Minibinder design against a Comamonadaceae phosphohydrolase

The target is a phosphohydrolase from Comamonadaceae, possibly a single domain of it, with this sequence: MNAPGNRSPLADSDWRYLEKIPLEELSRQDWLMLEQQRALYLARHQADQALRLLSASENDPCFGYQVNNYRHCLQSATMVLRDGLSDEDVVVALLHDVGFIACPLLHGDFAASLLGAYVSDRNHWMLRHHATFQNLHSPNMPGVDQHGRERWRGNPYFDWTAEFVARYDQAAADPAYPCEPIETFVPMVRAIFSRPPVDRRSIKQEIP

The starting design is a 69-residue minibinder: GKTEAELKNDYRHDAEIALRMVRSKLTDPDRLAEVDRKFAELIALIDAPGPLDVDAFRAIHRELWAIRD

Computed backbone of the complex, before any changes:
């Protein structure tokens, strides 16, 4: 008999619960049940967790910038949307900086890890490297190589990453810009996280 | 939904951002003049009576950004 206090209002009424505690005692059938039940939850709720990461910054201070990170991300997504780029490009723009507070030293890696299984190689690569490309636009920033992006010249994703940073990232700091509300993007975020994931841990290595 | 006037105001902000960002990286007078001419074309599309020709706007907007490259 499961304890009533362990039931979440987000739980499916059909879920089954283990009676074993140690992971070593779980049968193969136990693991298959757990995987299936979590997969159903992810299909319904993963996008909302990603959106909550962005929404957590809604009332953050600007830290000296003219906009906070929430406004910055909405502006990036809105600018991509109005240029008529793909829904995937819009979602990537919306979530590219969600690691600004949560993972400040590796915010590109944070966004790339959050989205990487659900987006194209082009956008996965862009997310992972966009901080390096942004340094071109920060000539007086101490301790960074302004031209660090040049090691990547010739990479098939160089031009998109340069365009994203120049046009949609570093330009997205205007407090007067009429951003779309986050609600405009919710169906797009849900569509992206509903894609079959690519398991990057098992993918055969591609040519450099 | 948005009215036509509200939509045109949104696209005006996009044009103004492009102008500011592209001009800030240029010193060549001929390229600066080209940016200003493309901006004027965008504003002319916005100020024209009737619905905004979004496809034409997007094409010119892309060309303006490309001047920086």
């Amino acid at each position: 008999m499961n304890a009533p206090g362990n039931r979440s209002p987000l739980a499916d009424s059909d879920w089954r619960y283990l009676e074993k505690i140690p992971l070593e005692e779980l049968s193969r059938q136990d693991w298959l049940m757990l995987e299936q039940q979590r997969a159903l939850y992810l299909a319904r709720h993963q996008a909302d967790q990603a959106l909550r990461l962005l929404s957590a910054s809604e009332n953050d201070p600007c830290f000296g910038y003219q906009v906070n990170n929430y406004r910055h991300c909405l502006q990036s997504a809105t600018m991509v949307l109005r240029d008529g780029l793909s829904d995937e490009d819009v979602v990537v723009a919306l979530l590219h900086d969600v690691g600004f507070i949560a993972c400040p030293l590796l915010h590109g890696d944070f966004a790339a890890s959050l989205l990487g299984a659900y987006v194209s190689d082009r956008n996965h690569w862009m997310l992972r490297h966009h901080a390096t490309f942004q340094n071109l636009h920060s000539p007086n920033m101490p301790g960074v190589d302004q031209h660090g992006r040049e090691r990547w010249r010739g990479n098939p994703y160089f031009d998109w990453t340069a365009e994203f940073v120049a046009r949609y990232d570093q330009a997205a700091a205007d407090p007067a810009y009429p951003c779309e509300p986050i609600e405009t993007f919710v169906p797009m975020v849900r569509a992206i996280f509903s894609r079959p994931p690519v398991d990057r841990r098992s993918i055969k290595q591609e040519i450099p | 939904g948005k009215t036509e006037a509200e939509l045109k105001n949104d696209y005006r902000h996009d044009a103004e951002i492009a102008l500011r960002m592209v001009r800030s990286k240029l010193t060549d007078p001929d390229r600066l003049a080209e940016v200003d001419r493309k901006f004027a074309e965008l504003i002319a599309l916005i100020d024209a009576p009737g619905p905004l020709d979004v496809d034409a706007f997007r094409a010119i907007h892309r060309e303006l950004w490309a001047i920086r490259d």

The site on the target combines helix residues, including M79, R82, D83, H137, A166 and R167, with loop residues such as Q170, A171, D174, Y177, P178 and E180. The binder faces it mainly with helices 1 and 3. All structures and outcomes here are computed, so each verdict reflects a modelled interface and none has been measured. Each variant is made from the best design so far and compared with it.

W65D, in binder helix 3, scores far below the starting design. The tryptophan rests against target R167, and with aspartate the binder has no reliable predicted placement. An acid might seem a natural partner for arginine, but the broad ring probably offers a surface that a short carboxylate cannot replace.

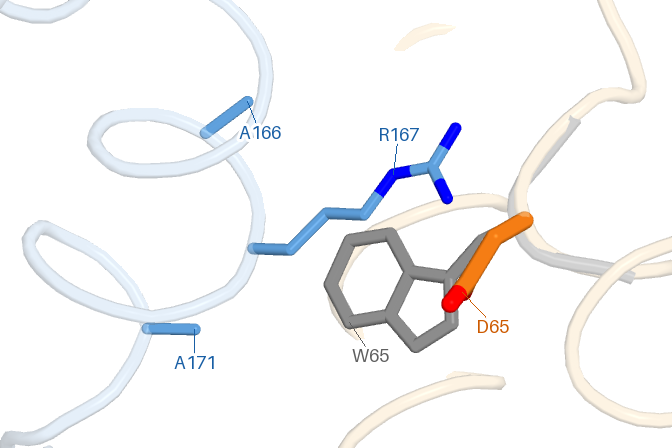
W65D is laid onto the earlier pose near target A166, R167 and A171, with the old side chain gray, the new one orange and target residues blue. Throughout, dashed lines are the polar contacts of just the one model drawn; the text counts only contacts that most of the models share.

With R58T, also in helix 3, computed binding goes down sharply. Binder R58 hydrogen-bonds to the backbone of target R82 and lies against target D83. Threonine is probably too short to do the same, though the variant's pose is too uncertain to show this.

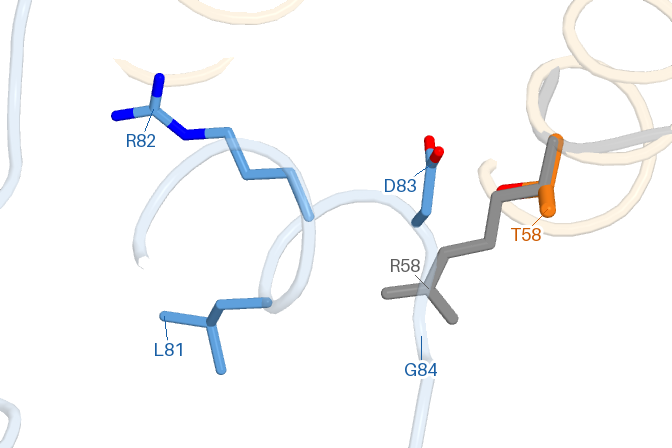
R58T is overlaid on the earlier pose beside target L81, R82, D83 and G84.

W65E scores far below the starting design. Glutamate reaches farther than aspartate, yet no dependable pose emerges, which suggests that opposite charge is no substitute for the ring against target R167.

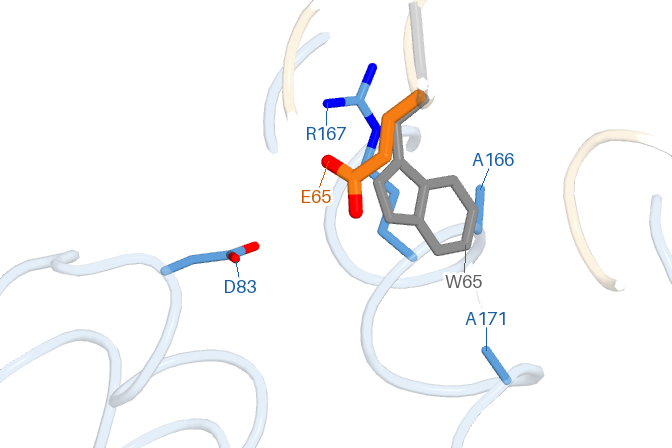
W65E is placed on the earlier pose with target D83, A166, R167 and A171.

R58Y sends computed binding far down, leaving the docking unresolved. Tyrosine is large and can donate a hydrogen bond, so bulk alone seems insufficient. Arginine's flexible reach to the target R82 backbone and its positive charge near target D83 are likely what is missed.

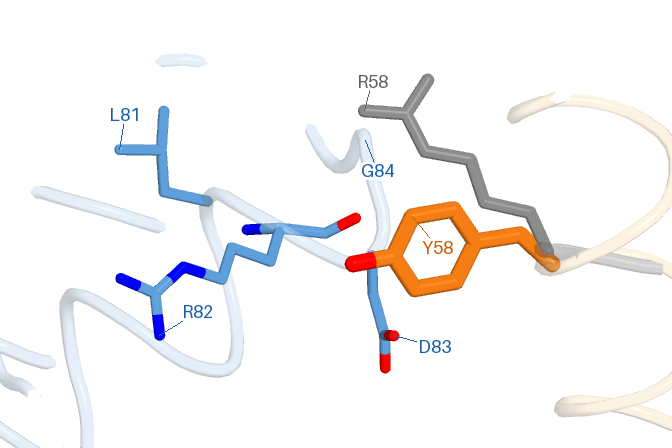
R58Y is laid onto the earlier pose near target R82, D83 and G84.

The variant combining L52F, in a binder loop, with R68I, in helix 3, scores above the starting design, and both edits are carried forward. Position 52 makes no lasting target contact with either side chain, while isoleucine gives up the hydrogen bond from R68 to target H137. Elsewhere, binder H13 gains a hydrogen bond to target D174 and contact with target A176, and binder R62 comes near the like-charged target R167. The bond from R68 appears dispensable, but the contacts do not clearly explain the gain, and neither edit can be credited alone.

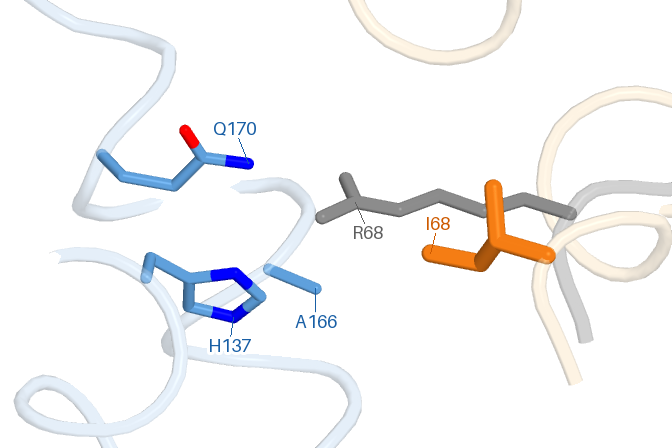
R68I is shown with target H137, A166 and Q170.

W65H scores far below the best design so far, and its placement is uncertain. Histidine retains an aromatic ring, but presumably one too small or too polar to cover target R167 as tryptophan does.

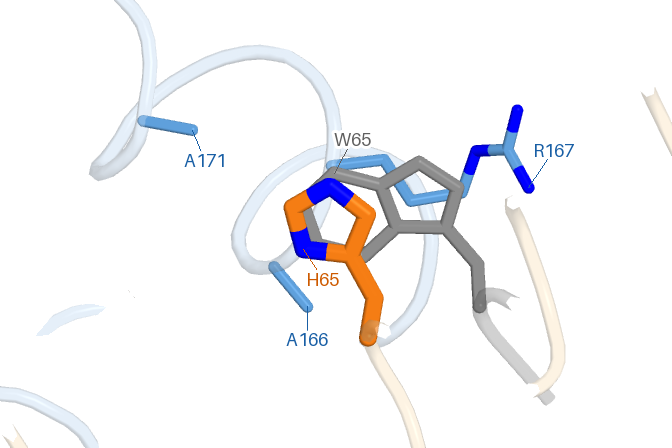
W65H is shown beside target A166, R167 and A171.

With I17L, in binder helix 1, computed binding goes up, and the edit is kept. Both side chains sit against target Y177. Leucine branches one carbon farther from the backbone and generally favors helices, so a better fit or a steadier helix may be responsible, although the contact itself is unchanged.

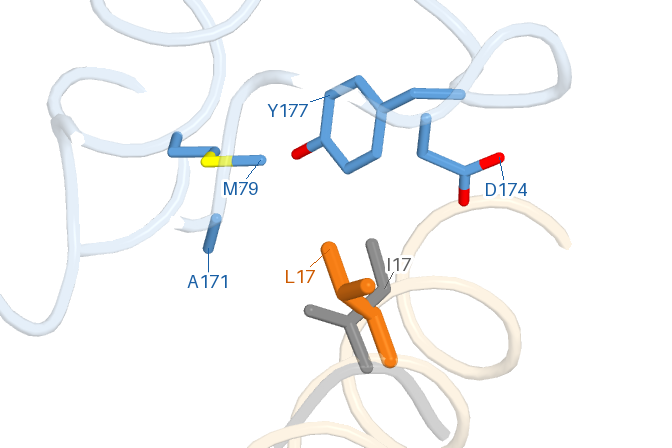
I17L is shown among target M79, A171, D174 and Y177.

Together, Y11K in helix 1 and R62W in helix 3 score far below the best design so far. Beforehand, binder Y11 leans on target R82 and hydrogen-bonds to its backbone, while binder R62 touches target R167 despite their shared charge. The variant has no trustworthy pose. Lysine may repel R82, or tryptophan may crowd the interface, but the effects cannot be separated.

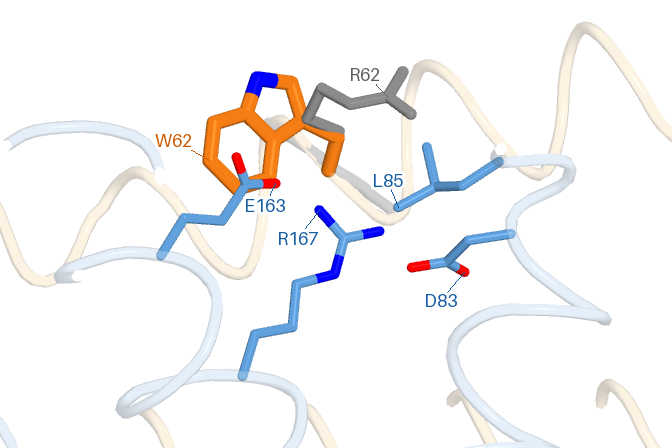
R62W is overlaid on the earlier pose with target D83, L85, E163 and R167.

Computed binding goes down steeply with R20Y, in helix 1. Binder R20 forms a salt bridge with target D174, which neutral tyrosine cannot make, and the model no longer settles on a placement. Both the lost charge and the added ring could contribute.

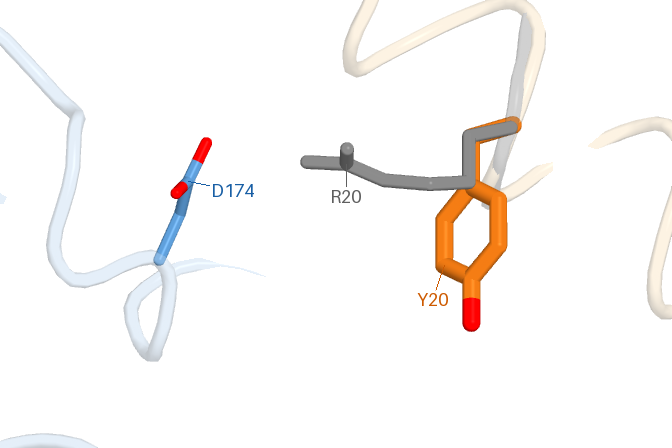
R20Y is shown next to target D174.

L17M paired with R58V scores far below the best design so far. The edits replace the leucine against target Y177 and the arginine that bonds to the target R82 backbone and rests on D83 and G84, leaving no clear pose. The earlier results at position 58 make valine the likelier cause, but methionine is not tested alone.

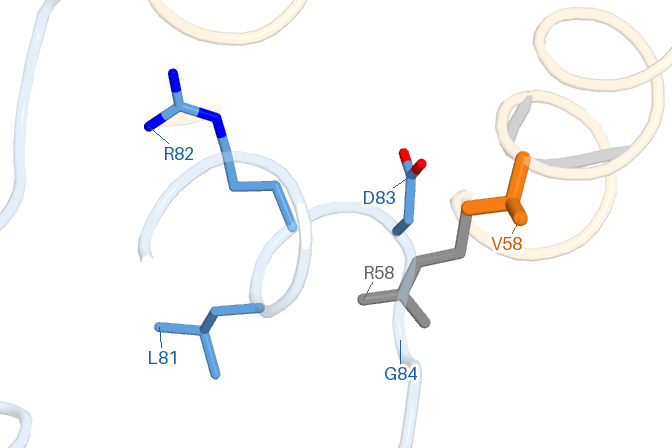
R58V is placed on the earlier pose beside target L81, R82, D83 and G84.

With D10Q in helix 1 and W65Y in helix 3, computed binding goes far down. Binder D10 forms a salt bridge with target R82 and touches target P178, while W65 now lies against target R167 and A171. Glutamine removes a like charge near target E180 but forfeits the bridge, and tyrosine offers less ring surface. With the docking uncertain, either or both could be responsible.

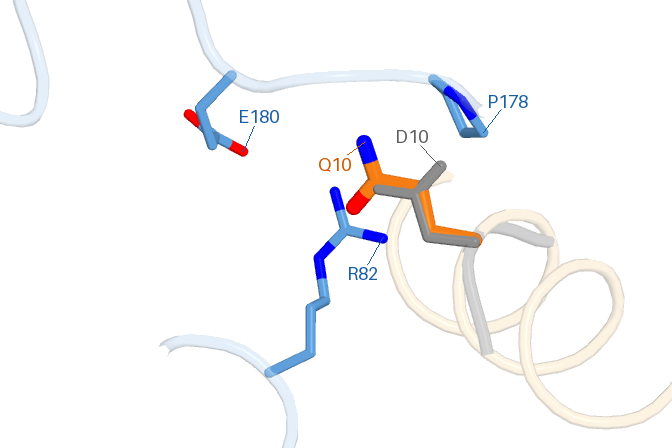
D10Q is shown with target R82, P178 and E180.

H61K, in helix 3, scores above the best design so far and is carried forward. The histidine's hydrogen bond to target D83 becomes a salt bridge, and a full positive charge on a flexible chain plausibly suits that acid better. Binder L17 also gains contact with target D174, and binder W65 with target A166. The gain comes even though binder D14 now sits near the like-charged D83, Y11 loses its bond to the target R82 backbone, and H13 loses its contacts with target D174 and A176.

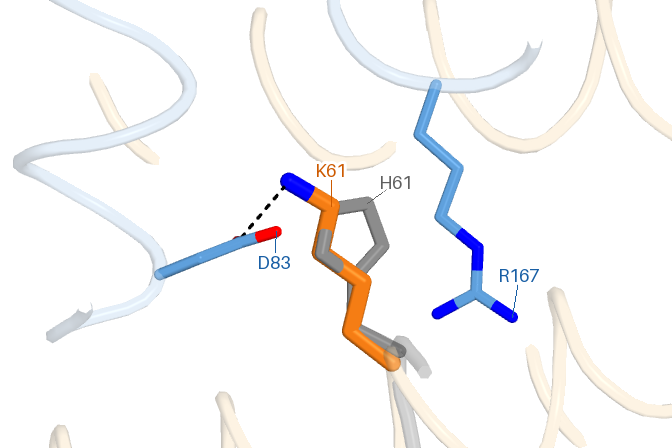
H61K is shown near target D83 and R167.

D14E, in helix 1, scores below the best design so far. Like aspartate, glutamate touches and hydrogen-bonds to target Y177 and stays near target D83, but it adds packing and a salt bridge with target R82. Binder Y11 also regains its backbone bond. However, packing is lost between binder D10 and target P178, binder L17 and target D174, and binder M21 and target Q170. The longer side chain may gain its bridge at the cost of a close fit along helix 1.

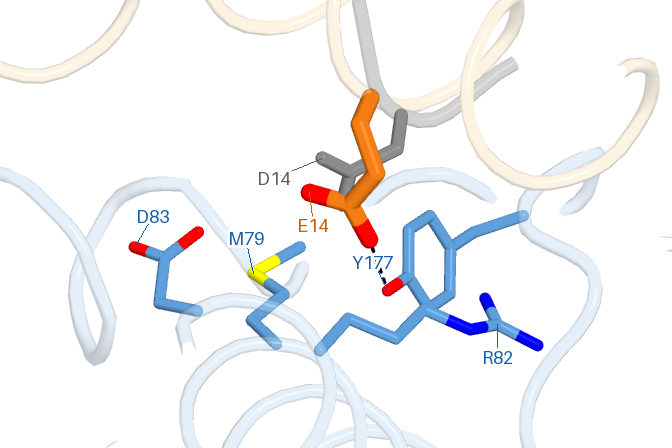
D14E is shown among target M79, R82, D83 and Y177.

Computed binding goes down sharply with D14M, and the binder cannot be placed reliably. Methionine cannot reproduce the aspartate's hydrogen bond to target Y177. Taken with D14E, this suggests that the position needs a side chain that is both short and able to accept that bond.

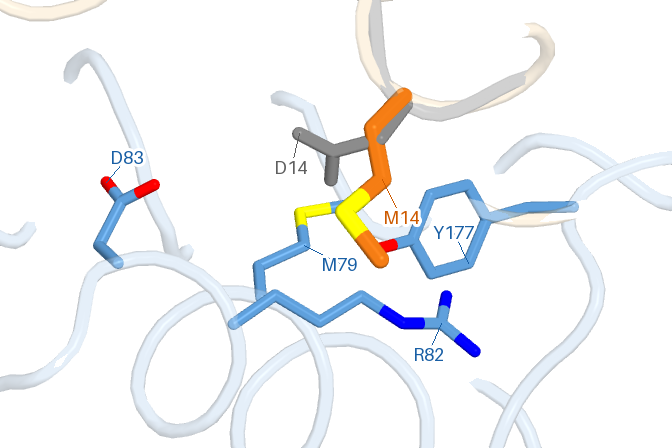
D14M is laid onto the earlier pose with target M79, R82, D83 and Y177.

R20E scores below the best design so far. The salt bridge to target D174 disappears, and glutamate finds no lasting partner on the target. Both replacements at this position thus point to a preference for positive charge, though the contacts do not explain why reversing the charge brings a smaller drop than tyrosine does in an earlier design.

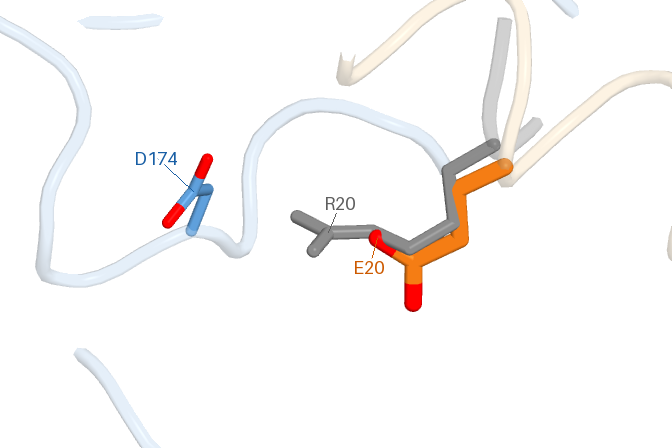
R20E is shown beside target D174.

The best design overall carries I17L, L52F, H61K and R68I. It scores far above the starting design and has a confidently predicted interface. Its sequence is: GKTEAELKNDYRHDAELALRMVRSKLTDPDRLAEVDRKFAELIALIDAPGPFDVDAFRAIKRELWAIID

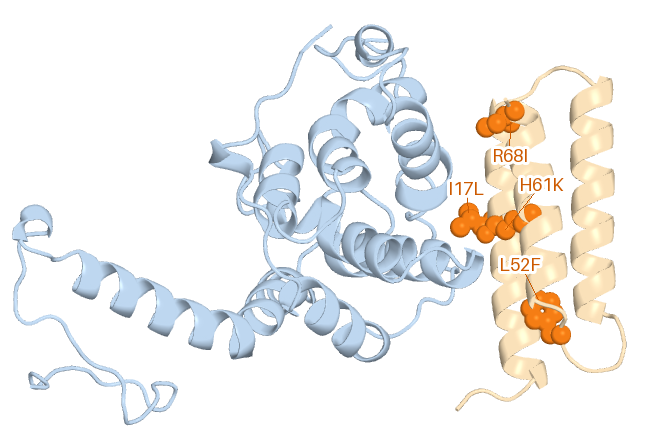
The final complex shows the target in pale blue and the binder in pale orange, with side chains that differ from the start as orange spheres.

The predictions favor a binder that meets this target's acids with long, positive side chains: R58 at the target R82 backbone and D83, K61 at target D83, and R20 at target D174. They also favor tryptophan at binder position 65 against target A166 and R167, leucine at 17 against target M79, D174 and Y177, and a short aspartate at 14 bonded to Y177. Binder D10 and Y11, both against target R82, seem worth retaining, although each is changed only alongside another edit. F52 and I68 are favored as a pair without any lasting target contact. The changes to avoid are acids or a small ring at 65, neutral residues at 58, tyrosine or an acid at 20, and longer side chains at 14, even one that adds a salt bridge.